Q: The target is an HPr domain-containing protein from Fictibacillus. Which residue stands out at the binding site?

A: A glutamate on a strand, just ahead of a proline and a histidine, which all three CDRs of the starting nanobody reach. The structures and the changes in binding described here all come from computation, and none is measured.

Q: Here is the target: MLKEAAKMKVICRTPLFAGNAGDVVRFFEKYEERVYVKKGGHTANGKSLLGLIALSCYPDSELDVICEPHNPSFYEELFTIGIFQRLPQ

And here is the starting nanobody, numbered sequentially rather than by an antibody scheme: DVQLVESGGGLVQPGGSLRLSCAASGDIFSIESMGWYRQAPGKQRELVATIRRSGSTYYADSVKGRFTISRDNAKNTVYLQMNSLRPEDTAVYYCNAFVIDSDDDPYYYWGQGTLVTVSS

In silico complex, binder last:
Amino acid sequence: MLKEAAKMKVICRTPLFAGNAGDVVRFFEKYEERVYVKKGGHTANGKSLLGLIALSCYPDSELDVICEPHNPSFYEELFTIGIFQRLPQ
Amino acid sequence: DVQLVESGGGLVQPGGSLRLSCAASGDIFSIESMGWYRQAPGKQRELVATIRRSGSTYYADSVKGRFTISRDNAKNTVYLQMNSLRPEDTAVYYCNAFVIDSDDDPYYYWGQGTLVTVSS
């Protein structure tokens, strides 16, 4: 049977602070699933404004976004908010 | 790696019951949660139920009150008790394990699936 990565690698097009971080939190809060954002060795709760700001994302930062349990619709909608860009495989 | 083996699928009449089993083997201590997804023909795979290492459970709205997920830690096996089955529950049911590896990277493992058919 199949093993697959349980994360979506993305580029964050904007810094994550103030209003932009708030918009991301509001998006993640629409989902009952747990959402995590990783940058390098640091992991934040995606629904925590302070956690996202502490990641210190600069424009074009590479992040991993994790939705657990698995929800394909979450990953499809993630790219509709204008903050994240999908990385090619 | 983790291996998942499902069993318990079959043909059942509406209103009937089935119990699915999923035995996990391999790197079982890296499993953070296990669960069941299902896929009907022409539809996307959808979550049915999960159970975390902590014992916390989550159910899709469509199955709440009818399905129960449980775990036997001694056997490294999760169960899905499916009651009051409806034709809409017809699908291939997949066992899933959510795993965090030693490099803190998350993975899903999937079983091969077991067919459940609810038909009169």

What does the mutant P106->E do?

A: The binder's P106, in CDR3, rests against target A6, K7 and I66, with a backbone hydrogen bond to A6. Predicted binding is about the same after the replacement. Glutamate keeps that bond and the I66 contact, and trades the K7 contact for a salt bridge to target K38, while binder Y58 loses a hydrogen bond to target E32. Gains and losses may cancel, and the starting design remains the current lead.

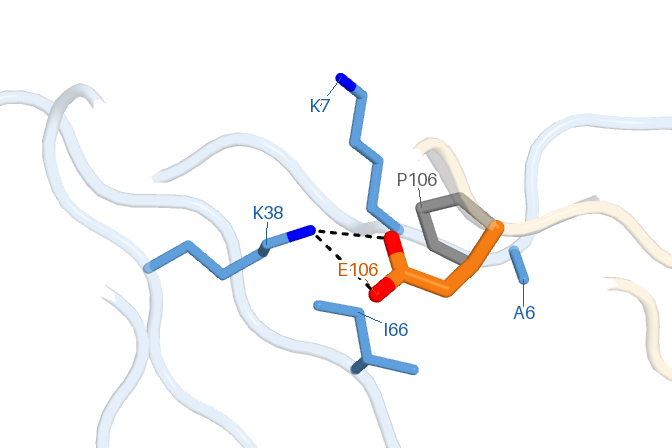
P106->E beside target A6, K7, K38 and I66, with the old side chain gray, the new one orange and the target's residues blue. Dashes in these pictures mark polar contacts in a single prediction; the discussion ignores those that don't recur across predictions.

Q: And D104->G, in the same loop?

A: D104 holds target K38 through both a salt bridge and a backbone hydrogen bond. There is no real change in predicted binding. Glycine retains only the backbone bond, which suggests that the charge pair adds little. The lead keeps D104.

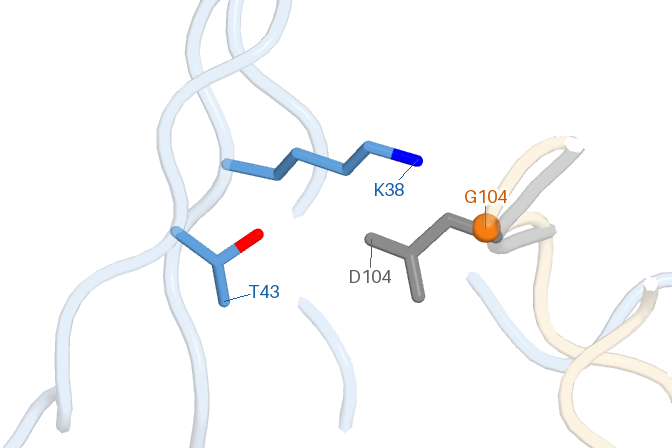
D104->G with target K38 and T43.

Q: What about T50->Y?

A: T50, in CDR2, lies against target P69. Predicted binding is stronger, and this mutant becomes the current lead. Tyrosine also meets P69, and an aromatic face plausibly covers a proline ring better than a small threonine can. Elsewhere, binder Y108 swaps a hydrogen bond to the backbone of target H70 for one to target Y75, and binder Y58 loses its bond to target E32.

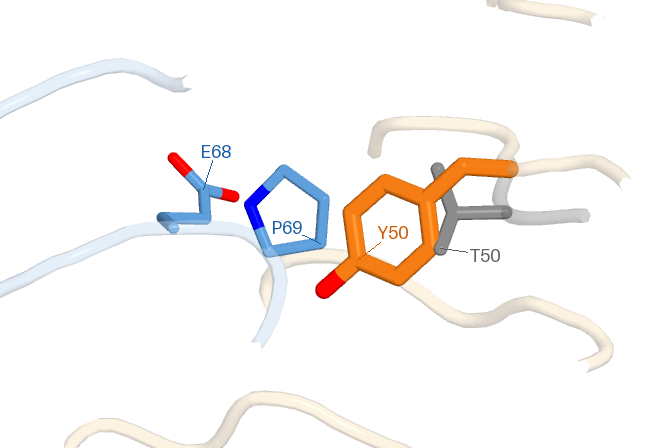
T50->Y near target E68 and P69.

Q: How does Y50->I compare?

A: It removes the ring just placed against target P69, and predicted binding is weaker. Isoleucine still touches the proline, but binder Y108 goes back from target Y75 to the H70 backbone. Being hydrophobic seems insufficient here, so Y50 stays.

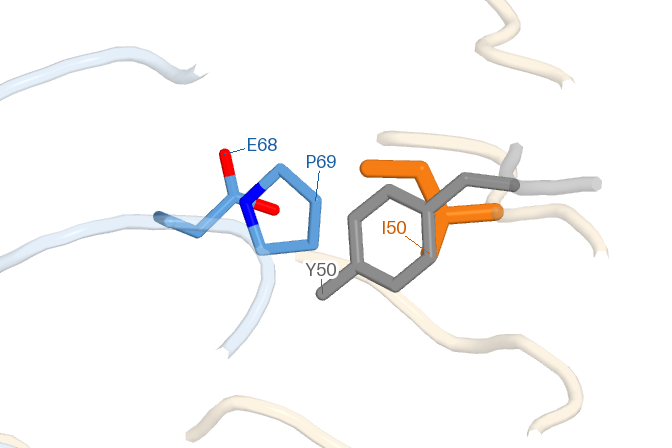
Y50->I near target E68 and P69.

Q: What happens with Y58->M?

A: In the current lead, this CDR2 tyrosine leans on target E32 without its original hydrogen bond. The replacement makes predicted binding much stronger. Methionine reaches target P69 as well as E32, and binder R52 settles against target E68. A flexible, nonpolar chain probably fits around the proline more closely. The current lead is now T50->Y/Y58->M.

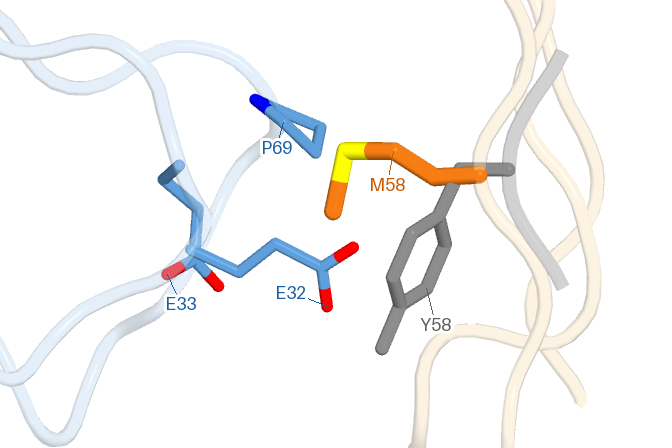
Y58->M with target E32, E33 and P69.

Q: Back in CDR3, what does Y109->R do?

A: Y109 lies along target K3 and hydrogen-bonds to it. With arginine, predicted binding is far weaker. The new side chain touches target M1, L2 and K3 and bonds to the M1 backbone, but the hydrogen bond to K3 disappears, as does the salt bridge from binder D1 to K3. Losing the ring probably hurts, and a positive charge beside that lysine may add to the cost. Y109 is retained.

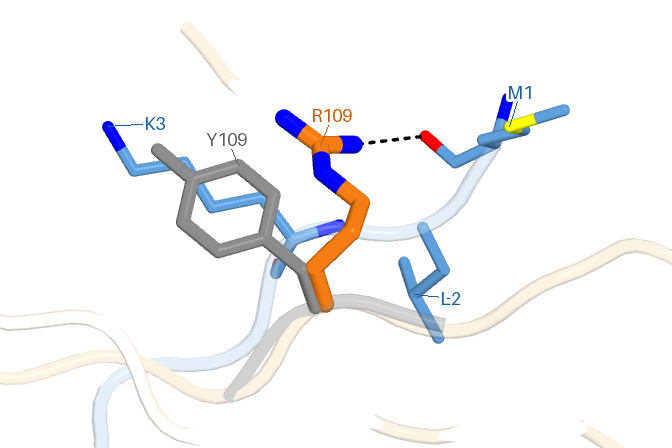
Y109->R beside target M1, L2 and K3.

Q: And R52->Q?

A: R52, in CDR2, touches target R34 and E68, forming a salt bridge with the glutamate while sitting near the arginine's like charge. Predicted binding comes out weaker. Glutamine removes the repulsion and hydrogen-bonds to R34, but it lets go of E68, which appears to matter more. The lead is unchanged.

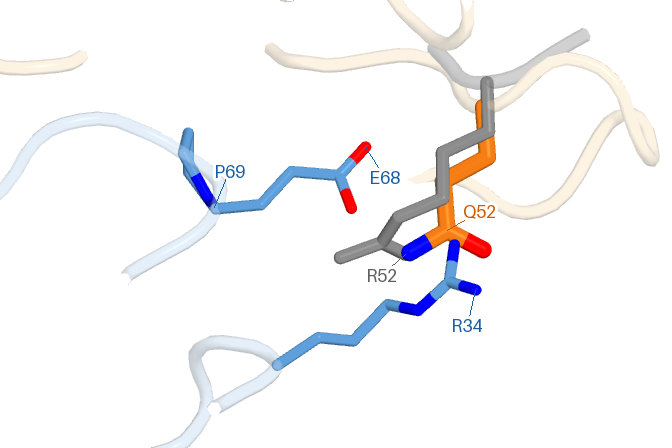
R52->Q with target R34, E68 and P69.

Q: How does F98->K fare?

A: F98, in CDR3, sits against target A6, I66 and E68. The mutant has much weaker predicted binding. Lysine makes a salt bridge with E68 but leaves A6 and I66, and binder D104 loses its salt bridge to target K38 as D105 gains one. A charge pair is probably poor compensation for uncovering a nonpolar patch, and F98 stays.

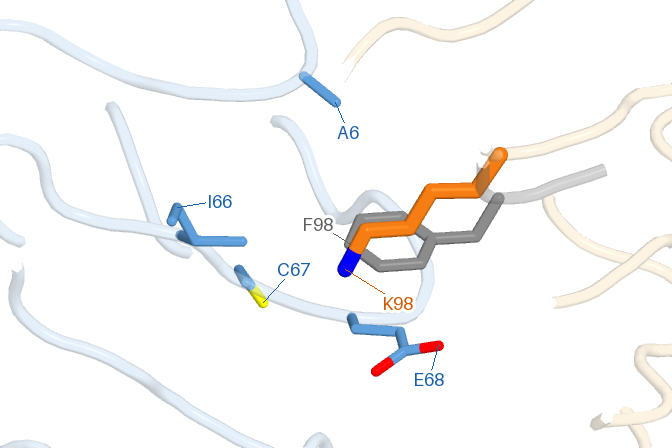
F98->K among target A6, I66, C67 and E68.

Q: What about S33->I in the binder's CDR1?

A: That serine hydrogen-bonds to target E68. Predicted binding becomes far weaker. Isoleucine touches E68 and P69 but cannot make the bond. Binder Y50 and R52 also lose close contact with E68, and M58 with P69, so the branched side chain seems to crowd its neighbours. The lead keeps serine.

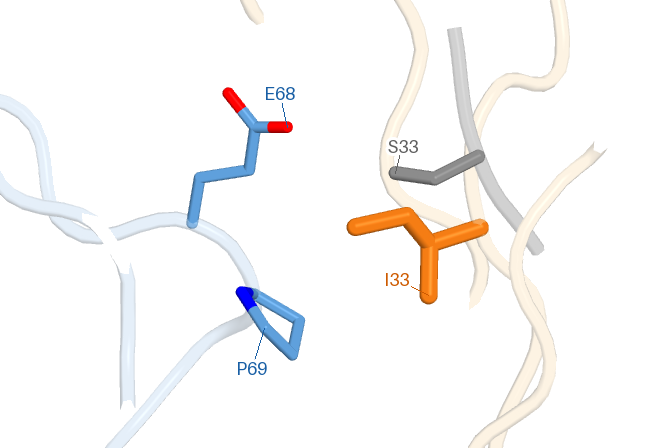
S33->I next to target E68 and P69.

Q: What does R52->K give?

A: It keeps a positive charge where arginine spans target R34 and E68. Predicted binding is weaker, so it is not carried forward. Lysine still sits near the like charge of R34 but makes no salt bridge with E68. Charge alone apparently does not secure that contact.

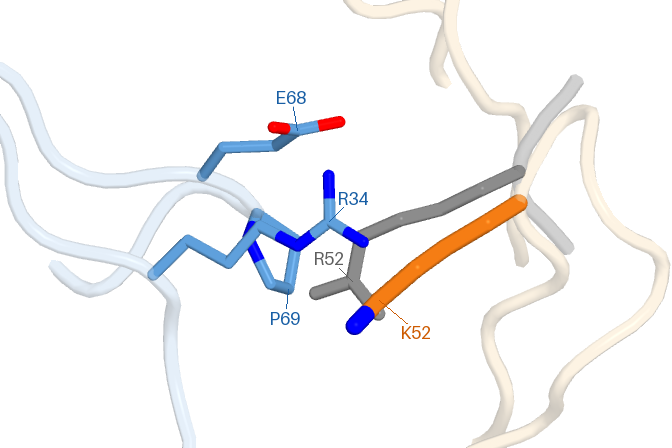
R52->K with target R34, E68 and P69.

Q: And reversing the charge, with R52->D?

A: Again the arginine's contacts with target R34 and E68 are at stake, and predicted binding is much weaker. Aspartate pairs with R34 but is short, loses E68 and brings a negative charge to that glutamate's neighbourhood. Binder Y50 gains hydrogen bonds to both target residues, while Y108 separates from target Y75. Satisfying R34 seems not to make up for these losses, and the lead stands.

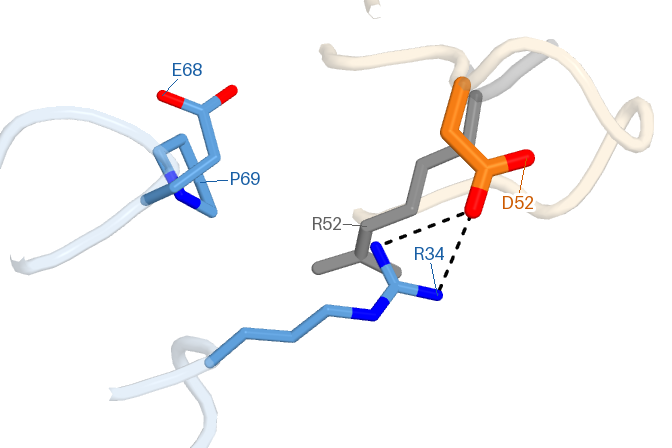
R52->D with target R34, E68 and P69.

Q: What happens with M58->K?

A: The lead's methionine touches target E32 and P69. Lysine leaves predicted binding far weaker. It forms a salt bridge with E32 but gives up P69, and binder R52 fits less closely against target E68. This supports the idea that covering the proline is what makes methionine useful, and M58 stays.

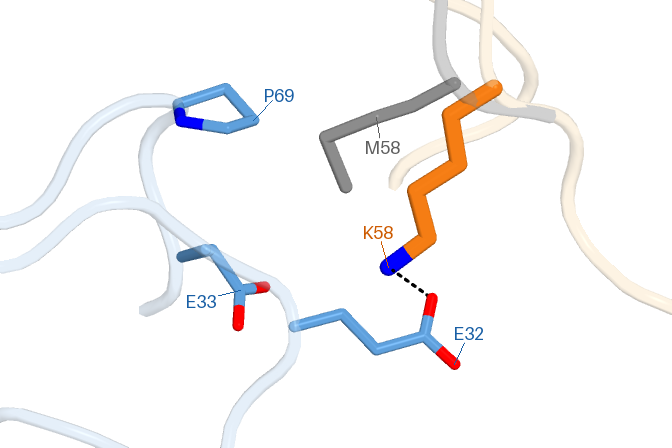
M58->K with target E32, E33 and P69.

Q: How about Y50->L?

A: In the current lead, Y50 rests on both target E68 and P69. The result is much weaker predicted binding. Leucine retains only P69, and binder Y108 again leaves target Y75 for the H70 backbone. As with threonine and isoleucine, a smaller side chain seems unable to do the ring's job, so tyrosine is kept.

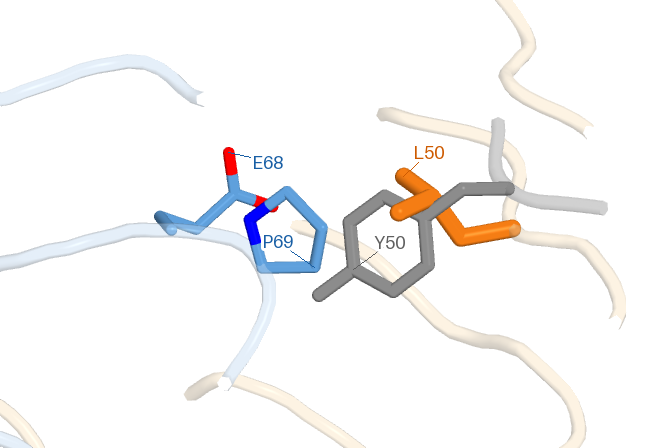
Y50->L near target E68 and P69.

Q: What does Y109->S do?

A: It removes the tyrosine that lies along target K3 and bonds to it. Predicted binding is weaker, and the lead is unchanged. Serine only grazes target M1 and L2, and the loop loses other contacts, including binder Y107 with target A5 and Y108 with target Y75. Arginine lost those too, suggesting that Y109 helps position its neighbours.

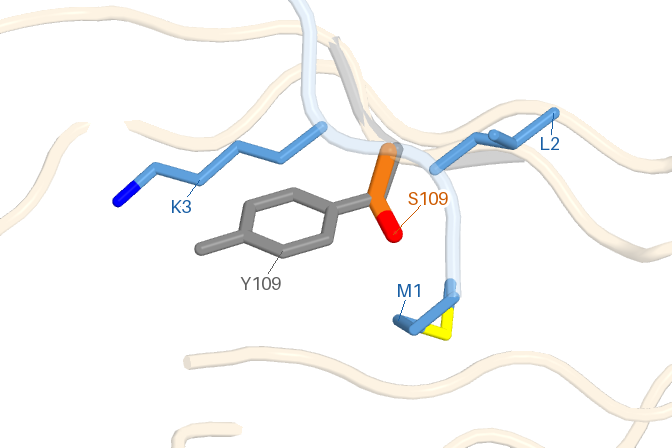
Y109->S beside target M1, L2 and K3.

Q: And Y107->F?

A: Y107, also in CDR3, lies against target K3 and A5. Predicted binding is essentially unchanged. Phenylalanine makes the same contacts, so the hydroxyl looks dispensable. The lead retains Y107.

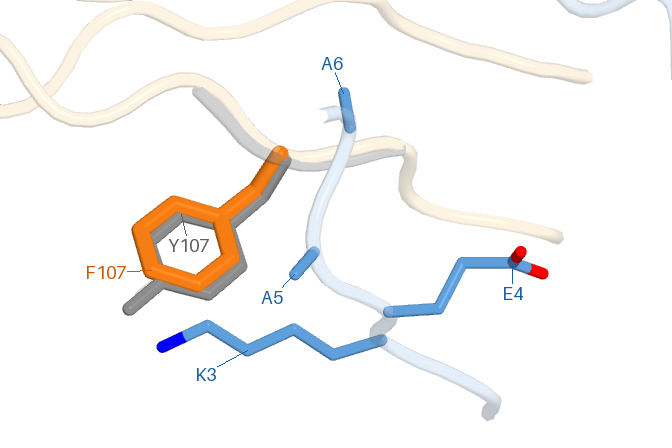
Y107->F along target K3, E4, A5 and A6.

Q: What about its neighbour, Y108->I?

A: Y108 touches target E4, A6, H70 and Y75. It hydrogen-bonds to Y75 and the C67 backbone, and its own backbone pairs with that of E4. Predicted binding stays about level. Isoleucine keeps the backbone pairing and the E4 and H70 contacts but loses the rest. Binder Y50 gains a hydrogen bond to target E68, though the contacts do not really explain why the losses cost so little. Y108 stays.

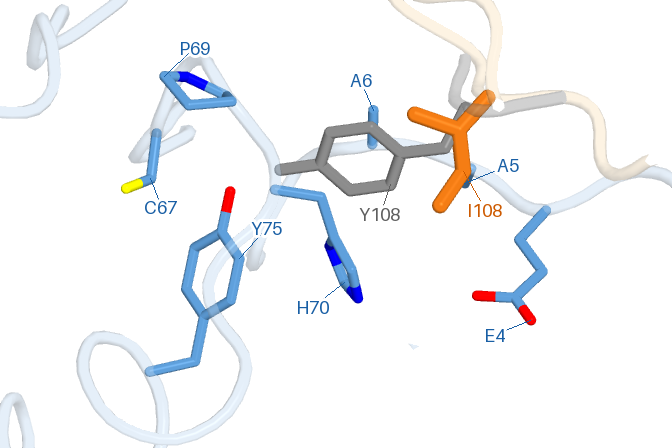
Y108->I with target E4, A5, A6, C67, P69, H70 and Y75.

Q: What happens with E32->S, at the binder's own E32?

A: This CDR1 residue has no lasting contact with the target. Predicted binding is weaker with serine, which has none either. Other contacts shift, including loss of the salt bridge from binder D1 to target K3. The effect may be indirect, and the contacts give no clear cause. The lead keeps its glutamate.

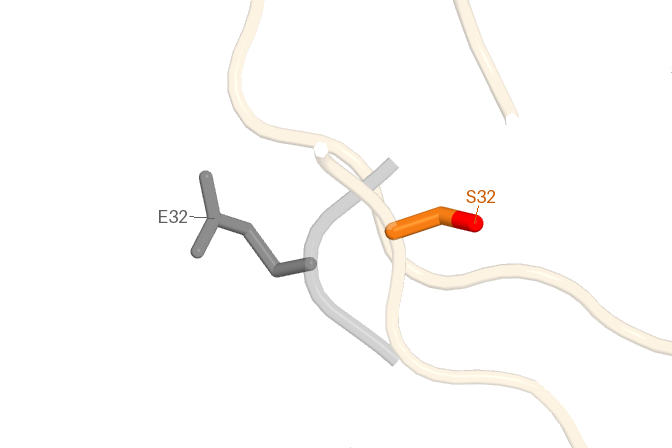
E32->S in the binder, with no target residue close enough to be drawn.

Q: How does Y108->H fare?

A: It replaces the tyrosine that reaches target E4, A6, C67, H70 and Y75, and predicted binding is weaker. Histidine keeps the backbone bond to E4 and touches A6 and H70, but loses C67 and Y75. Isoleucine lost those without penalty, so histidine's polarity or its poorer side-chain contact with E4 is a likelier cause. The replacement is not kept.

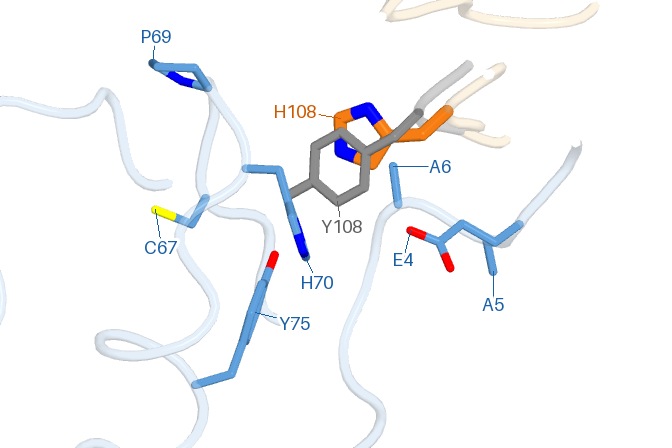
Y108->H with target E4, A5, A6, C67, P69, H70 and Y75.

Q: And R52->W?

A: The arginine is still salt-bridged to target E68 and close to target R34. Predicted binding is stronger, making this mutant the current lead. Tryptophan touches R34, E68 and P69 and hydrogen-bonds to E68. Binder M58 gains target E33, while Y50 gives up E68. The broad, neutral ring probably succeeds by holding E68, which glutamine, lysine and aspartate all lost, while covering the proline and avoiding repulsion from R34.

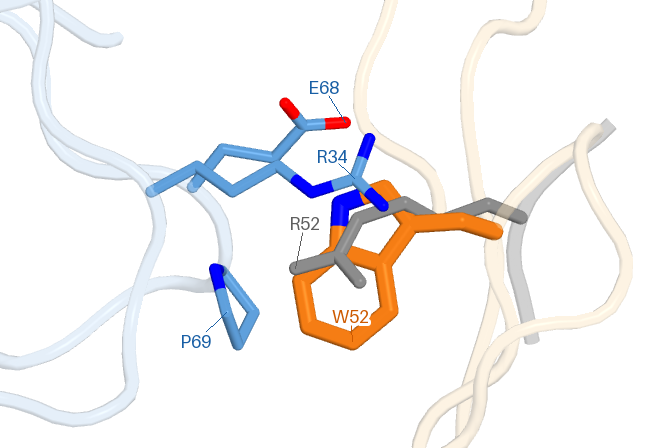
R52->W with target R34, E68 and P69.

Q: Which design is best overall?

A: T50->Y/R52->W/Y58->M, with all its replacements in CDR2. Its predicted binding is much stronger than the starting design's, and its interface is modelled with confidence.

Its sequence is: DVQLVESGGGLVQPGGSLRLSCAASGDIFSIESMGWYRQAPGKQRELVAYIWRSGSTMYADSVKGRFTISRDNAKNTVYLQMNSLRPEDTAVYYCNAFVIDSDDDPYYYWGQGTLVTVSS

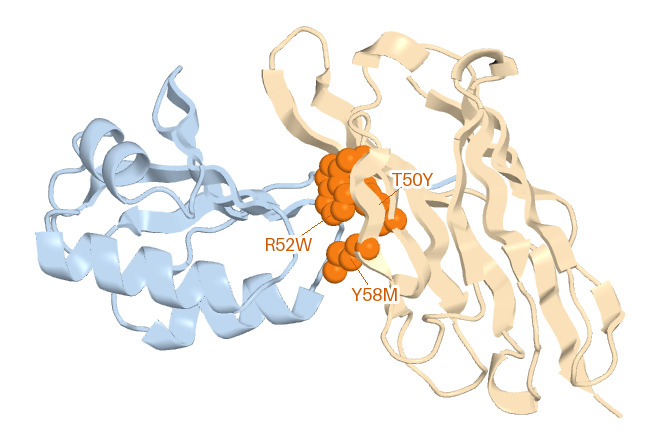
The whole final complex, with the target pale blue, the binder pale orange and the side chains that differ from the start as orange spheres.

Q: So what does this target want from a binder?

A: The predictions favor large, uncharged side chains around target E68 and P69: tyrosine at binder position 50, tryptophan at 52 and methionine at 58. They also favor hydrogen bonds to E68, from W52 and the small S33, and F98 covering target A6 and I66.

Along the target's N-terminal stretch, binder positions 106, 108 and 110 make backbone hydrogen bonds to A6, E4 and L2, and Y109 is preferred against K3. There is some latitude nearby, since glycine at 104, glutamate at 106, phenylalanine at 107 and isoleucine at 108 are each tolerated singly.

The predictions argue against aliphatic side chains at binder positions 33 and 50, histidine at 108, and serine at 32, even though that position makes no steady contact. Above all, they disfavor giving up close contact to gain a charge pair: the replacements that bring a new salt bridge at 52, 58 and 98 all make predicted binding much weaker.